# Substitutions in a minibinder against a DUF4252 domain-containing protein

The target was a DUF4252 domain-containing protein from *Hanstruepera neustonica*.

Target sequence: MGIMNRFFKVLICLFFVTNSYLSLGQNEISFEINRNVFKDLGEFLITEDGAMLKTMIVPGDFQNLINEAKGDKSFGENVEMGFIEGTKIFFIQEVEQKNEEVVFTLLIMKKAGENQIINLMAFMPNDKKENYYQMIVEAAKSAKIIEE

Starting minibinder: MSEEDRELASRGIDRLEGIFDSIVADFSAEELEELLELIDEEEAEEDDDDRGEVGRRLRRASRPVLEAKLAALQ

Predicted structure:
Amino acid sequence: MGIMNRFFKVLICLFFVTNSYLSLGQNEISFEINRNVFKDLGEFLITEDGAMLKTMIVPGDFQNLINEAKGDKSFGENVEMGFIEGTKIFFIQEVEQKNEEVVFTLLIMKKAGENQIINLMAFMPNDKKENYYQMIVEAAKSAKIIEE
Amino acid sequence: MSEEDRELASRGIDRLEGIFDSIVADFSAEELEELLELIDEEEAEEDDDDRGEVGRRLRRASRPVLEAKLAALQ
């Protein structure tokens, strides 16, 4: 398994098992999103259709991670990645069938500093992704680390 | 947390559980042990508030999957 495909899976695991404030000893993330649609249930924002969104700060060199992701041959054909049009925000997205449900997973990475990356990760039914995708993109564009 | 909020969270949690098995399917025993240690650390710092409920449920759902995978490798 390639390094970046591995990193992607580890990030998903971290979203499962860690507090939203998993940090480098650090601050929270501010972002703008429609809170009537994305209801704040603590560690996650959750929508009526069951889309889940969580953010975290991850250490790393943004350009190196992107270069490794693009070069990783272990990603399956169900994975798509690239820059969000007109931005320097990078996405990795996956469509996977599990049991009777097709799940869309979206990871967005935004450079926040020399060794800091803002990650937004969302999971949702694949047939609902067009309801939320652009809202999450706009959230990513507005995302920034809150300094205390 | 309202009952509607709990139902909403449950649908999202079920979806995540459905993909978690495939995410860790090829993890090594060492990686599975590291994740279980992380869960232990997070559980030690949990409190009982509503804001932590979804995270607590996810950790509880994740642990048996990791334990079953680890047992299968031994």

Binding was never measured; all structures and outcomes below are computed predictions.

## 1. L16Q

The main point about L16Q is that it weakened the predicted interaction with the target. In the binder's first helix, L16 lay against target F16, M52 and F123, and glutamine kept the same neighbours. Placing a polar amide among these hydrophobic side chains probably carried a desolvation cost. The starting sequence remained the working design.

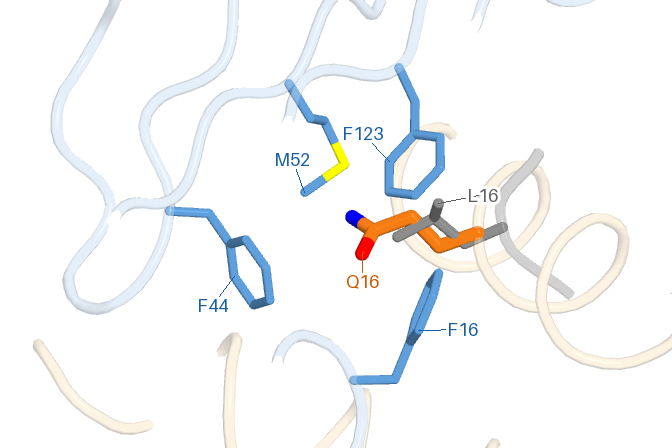
L16Q beside target F16, F44, M52 and F123, with the old side chain gray, the new one orange and target residues blue. In every panel, a dashed line is a polar contact in that particular model; a bond that most other predictions lack is treated as absent in the text.

## 2. I19W + R59E

The I19W + R59E mutant was predicted to bind about as strongly as the working design. In binder helix 2, tryptophan kept isoleucine's contacts with target V103 and F123, reached K98, M124 and P125, and hydrogen-bonded to E101. In helix 4, glutamate bonded to the backbone of target T18, whereas arginine had used V17. The pose shifted, the broader contact brought no net benefit, and neither substitution was kept.

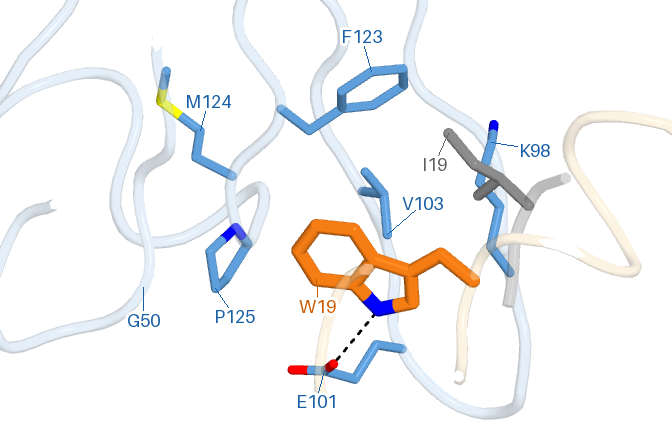
I19W among target K98, E101, V103, F123, M124 and P125.

## 3. I23Y

With I23Y, the binder's engagement with the target was expected to be preserved. This helix 2 residue kept touching target I12 but exchanged its contact with K9 for a hydrogen bond to T105. The trade may have been roughly even, and isoleucine was retained.

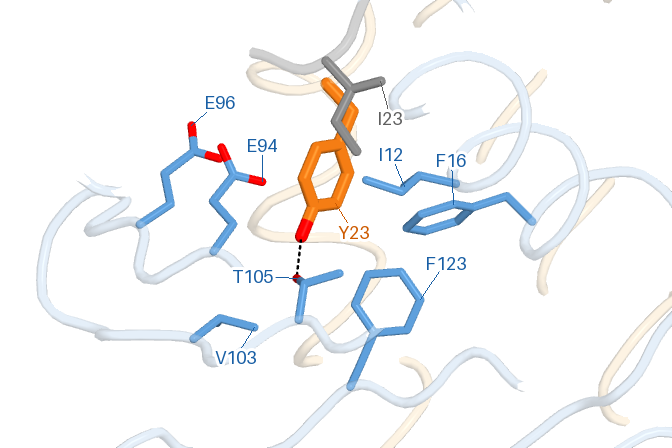
I23Y near target I12, F16 and T105.

## 4. A9K + L16K + L58N

The A9K + L16K + L58N combination seemed to hurt modelled binding. Binder K9 gained a hydrogen bond to the backbone of target L41. Binder K16 formed a salt bridge with target E43 but lay against hydrophobic F16, F44 and M52, while N58 largely surrendered leucine's packing on target F16 and F44. The pose shifted. Polar groups plausibly suited this patch poorly, although no single substitution could be blamed, and all were discarded.

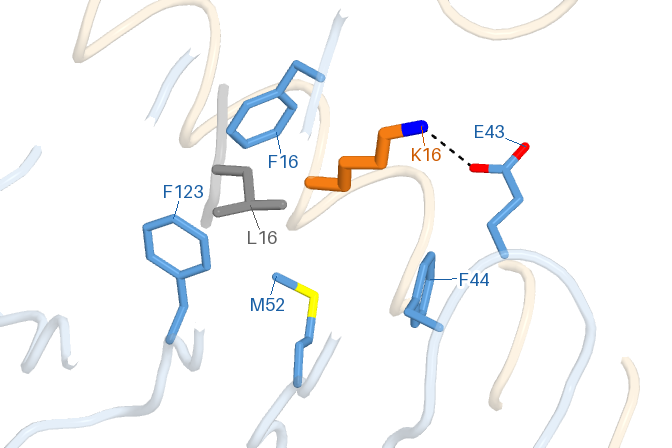
L16K with target F16, E43, F44, M52 and F123.

## 5. L16A + R59N

Relative to the working design, predicted affinity increased following L16A + R59N. Binder A16 touched only target F16, giving up M52 and F123, and N59 moved the backbone hydrogen bond from target V17 to T18. Binder F20 and I23 gained contacts with target V17 and F16, respectively. A small nonpolar residue at position 16 may have let helix 2 settle closer, but the substitutions were not separated. The pair entered the working design.

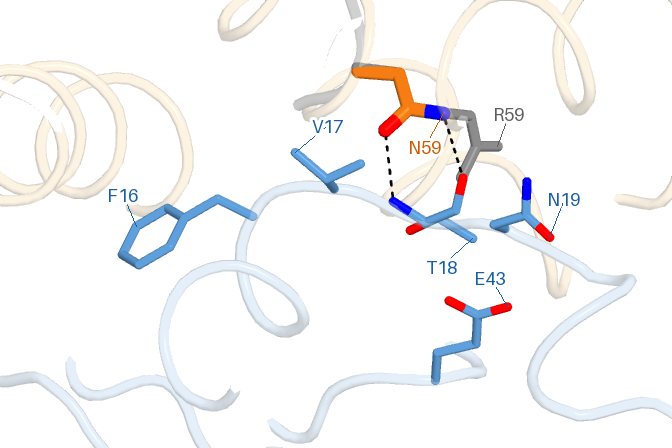
R59N beside target F16, V17, T18 and N19.

## 6. G12A + I23A

The notable effect of G12A + I23A was a weaker computed interaction. In helix 1, A12 reached target I46, where glycine had only grazed M52. Binder A23 kept target I12 but lost F16, as did binder I19. Reduced packing around that aromatic ring may have contributed, and the pair was dropped.

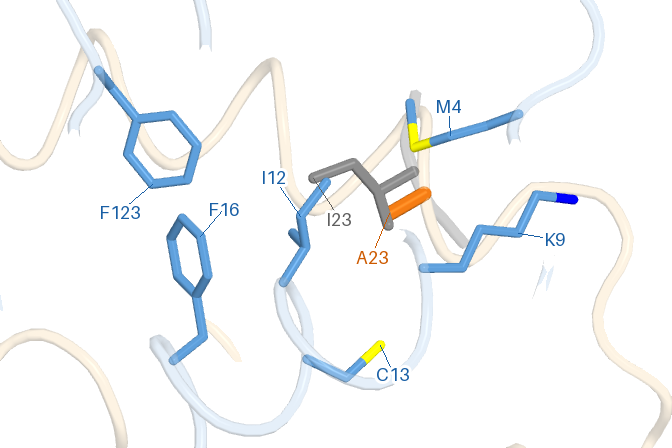
I23A near target K9, I12, C13 and F16.

## 7. L8W + R51N

The L8W + R51N mutant was predicted to bind far less strongly than the working design. Binder L8 had rested on target I46, T47 and E48, while R51 had formed a salt bridge with target D40 and a hydrogen bond to the G42 backbone. The mutant could not be placed reliably on the target, so tryptophan's bulk and the loss of arginine's charge and reach remained only possible causes. Neither substitution was kept.

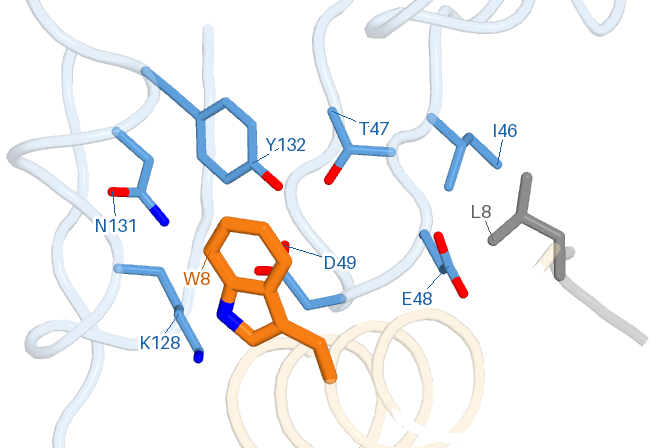
L8W near target I46, T47 and E48, with the mutant laid onto the earlier design's pose.

## 8. I23A

Given I23A alone, the binder's engagement was expected to be severely impaired. Isoleucine had packed against target I12 and F16, whereas alanine only brushed K9, I12 and C13. Binder S62 also lost its hydrogen bond to the target F16 backbone. In this background the larger side chain apparently supported the interface, and it stayed.

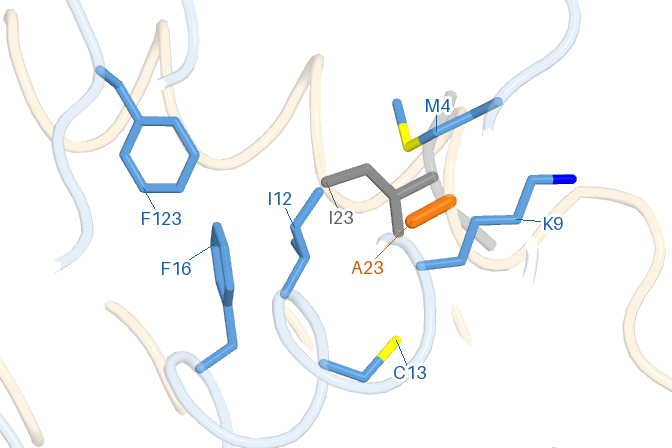
I23A with target K9, I12, C13 and F16.

## 9. R15T + D47G + N59R

The R15T + D47G + N59R combination seemed to help predicted binding. Binder T15 lost arginine's salt bridge with target E101, but kept the hydrogen bond to the G50 backbone and nestled against F123, M124 and P125. Binder R59 restored the original bond to the target V17 backbone, and loop position 47 made no stable contact before or after. Threonine's compact fit was a plausible, though unisolated, contributor. All three were carried forward.

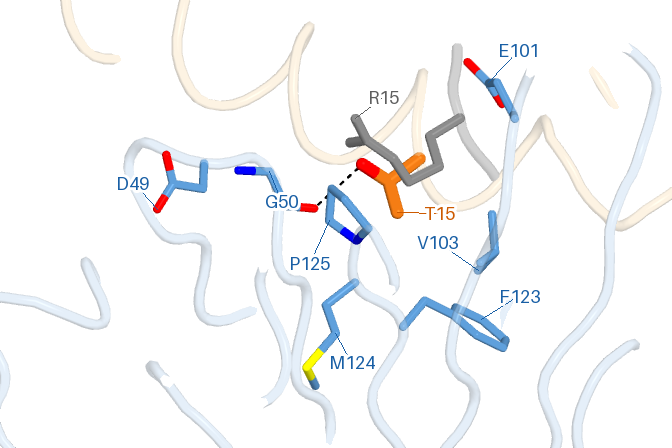
R15T beside target G50, E101, F123, M124 and P125.

## 10. I23A

Against the updated working design, predicted affinity rose following I23A. Isoleucine had now been touching target K9 and I12, rather than F16, and alanine retained I12. Binder L38 gained contact with target V17, and E42 a hydrogen bond to the target N19 backbone. The contacts did not fully explain the reversal from mutant 8, which suggested that the best size here depended on the rest of the binder. A23 was adopted.

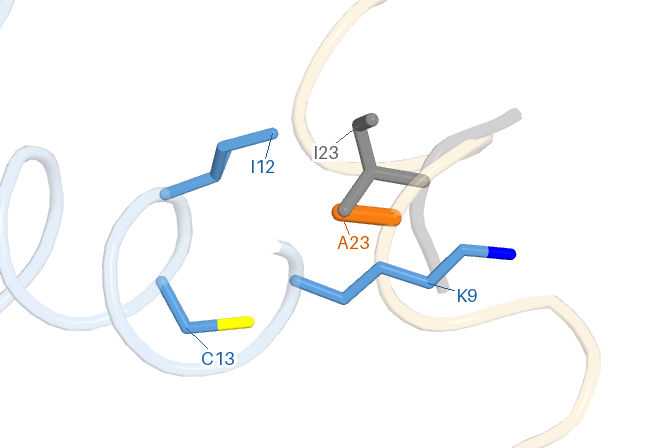
I23A near target K9, I12 and C13.

## 11. S22H

S22H left the modelled interaction essentially unchanged. In helix 2, histidine preserved serine's hydrogen bond to target E96 and leaned on that residue instead of K98. Either donor apparently served the carboxylate, and serine was retained.

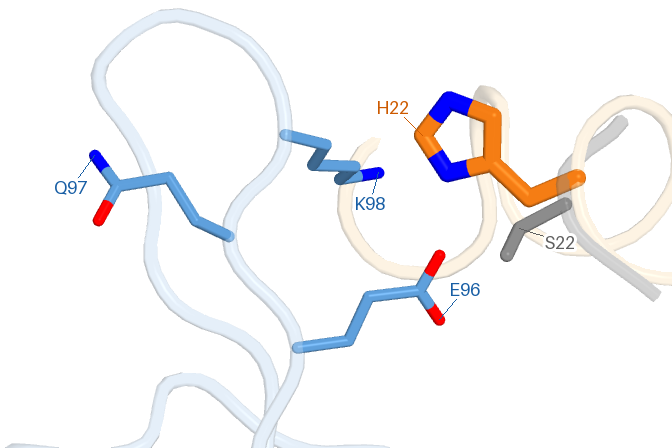
S22H with target E96, Q97 and K98.

## 12. D5I + R11L + E42A

The D5I + R11L + E42A mutant was predicted to bind much more weakly than the working design. In helix 1, I5 kept the contact with target L41, and L11 rested on target E48, which arginine had scarcely reached. In helix 3, A42 still touched target T18 and N19 but lacked glutamate's hydrogen bonds to the N19 backbone and side chain. Binder R59 also lost its bond to target V17. These polar losses were plausible causes, though untested individually, and the set was discarded.

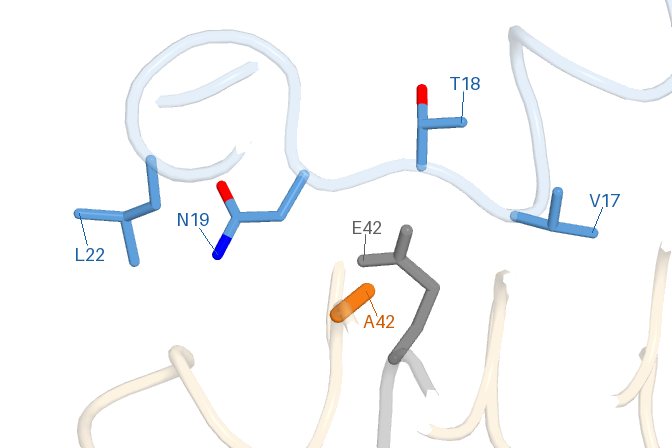
E42A beside target V17, T18, N19 and L22.

## 13. G55N

With G55N, engagement was expected to be maintained. Glycine in helix 4 had made little contact, whereas asparagine hydrogen-bonded to the target T18 backbone and touched N19. Binder R59 meanwhile stopped packing against target V17, perhaps offsetting the gain. Glycine stayed.

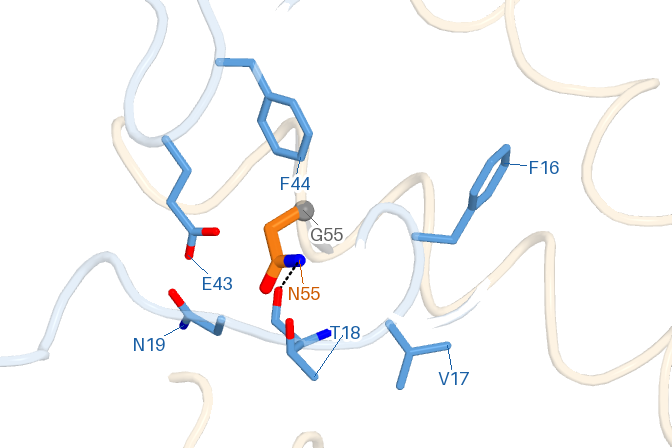
G55N near target F16, T18, N19 and F44.

## 14. E42W + L58I

The E42W + L58I pair seemed to hurt computed binding badly. Binder W42 covered target T18, N19 and L22 without hydrogen-bonding to N19. Binder I58 kept target F16 and F44 and added M52, while R59 lost its bond to target V17. The resemblance to mutant 12 suggested that added hydrophobic contact could not replace these polar bonds, although a contribution from L58I was not excluded. Both were dropped.

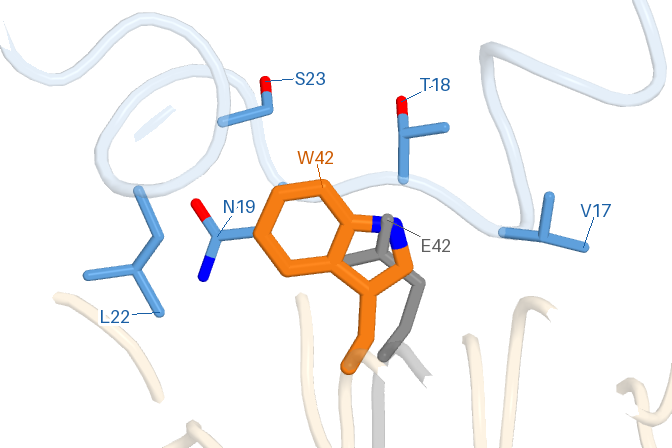
E42W with target V17, T18, N19 and L22.

## 15. D5V + S22Q + G55S

Predicted affinity fell below that of the working design following D5V + S22Q + G55S. Binder V5 still touched target L41, and S55, like glycine, made only marginal contact. Binder Q22 exchanged the hydrogen bond to target E96 for one to the Q97 backbone. That exchange may have mattered, since histidine had kept the E96 bond without penalty, but it was not isolated. None was kept.

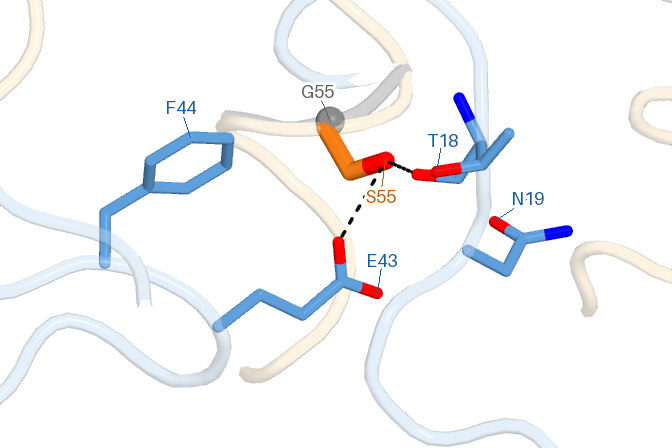
G55S near target T18, N19, E43 and F44.

## 16. D5E

D5E made no appreciable difference to the predicted interaction. The longer glutamate kept aspartate's charge and its contact with target L41, so the working design was left unchanged.

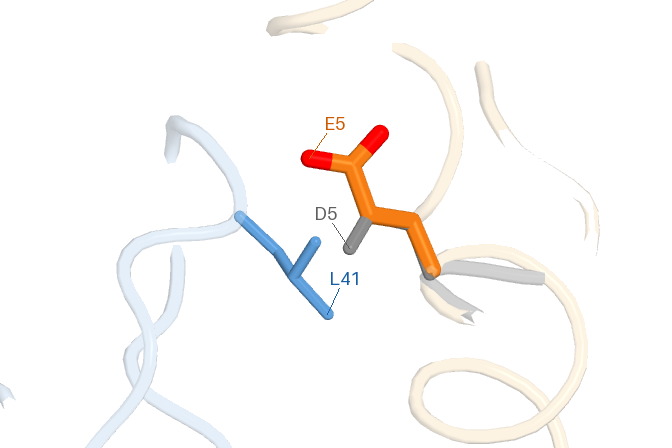
D5E beside target L41.

## The final design and the target's preferences

The best design was mutant 10, carrying R15T + L16A + I23A + D47G, with R59 restored. Its interface was modelled with confidence, and its predicted binding far exceeded that of the starting design.

Final sequence: MSEEDRELASRGIDTAEGIFDSAVADFSAEELEELLELIDEEEAEEGDDDRGEVGRRLRRASRPVLEAKLAALQ

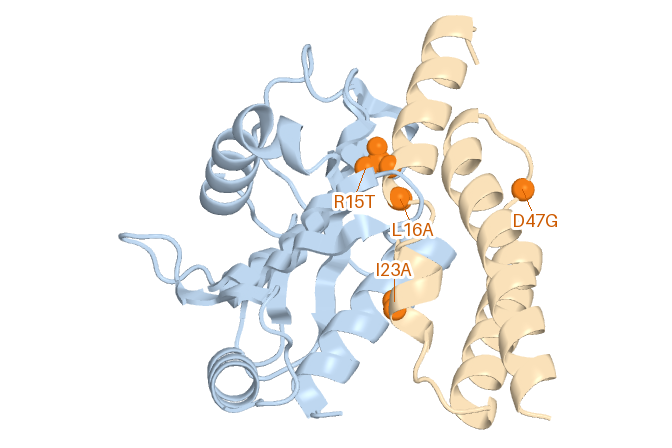
The final complex, with the target pale blue, the binder pale orange and side chains that differ from the start as orange spheres.

The predictions favored nonpolar coverage of the target helix bearing I12, C13, F16 and V17, supplied by binder A16, I19, F20, A23, F27, L35, L38, I39 and L58. Binder L8 and V54 covered the target strands around L41 and I46. Several of these positions were never varied, so their importance was inferred from contacts alone. Compact side chains were favored at binder positions 15 and 16, although both arrived alongside other substitutions, and alanine suited position 23 only in the later background.

Around this core, the models favored specific polar partners: binder T15 for the target G50 backbone, a donor at position 22 for target E96, E31 for target R6, E42 for target N19, and R59 for the target V17 backbone. They argued against polar residues at binder position 16 and, less directly, against hydrophobic replacements for E42, changing L8 and R51 together, or substituting L58. Larger side chains that merely added contacts brought no predicted advantage.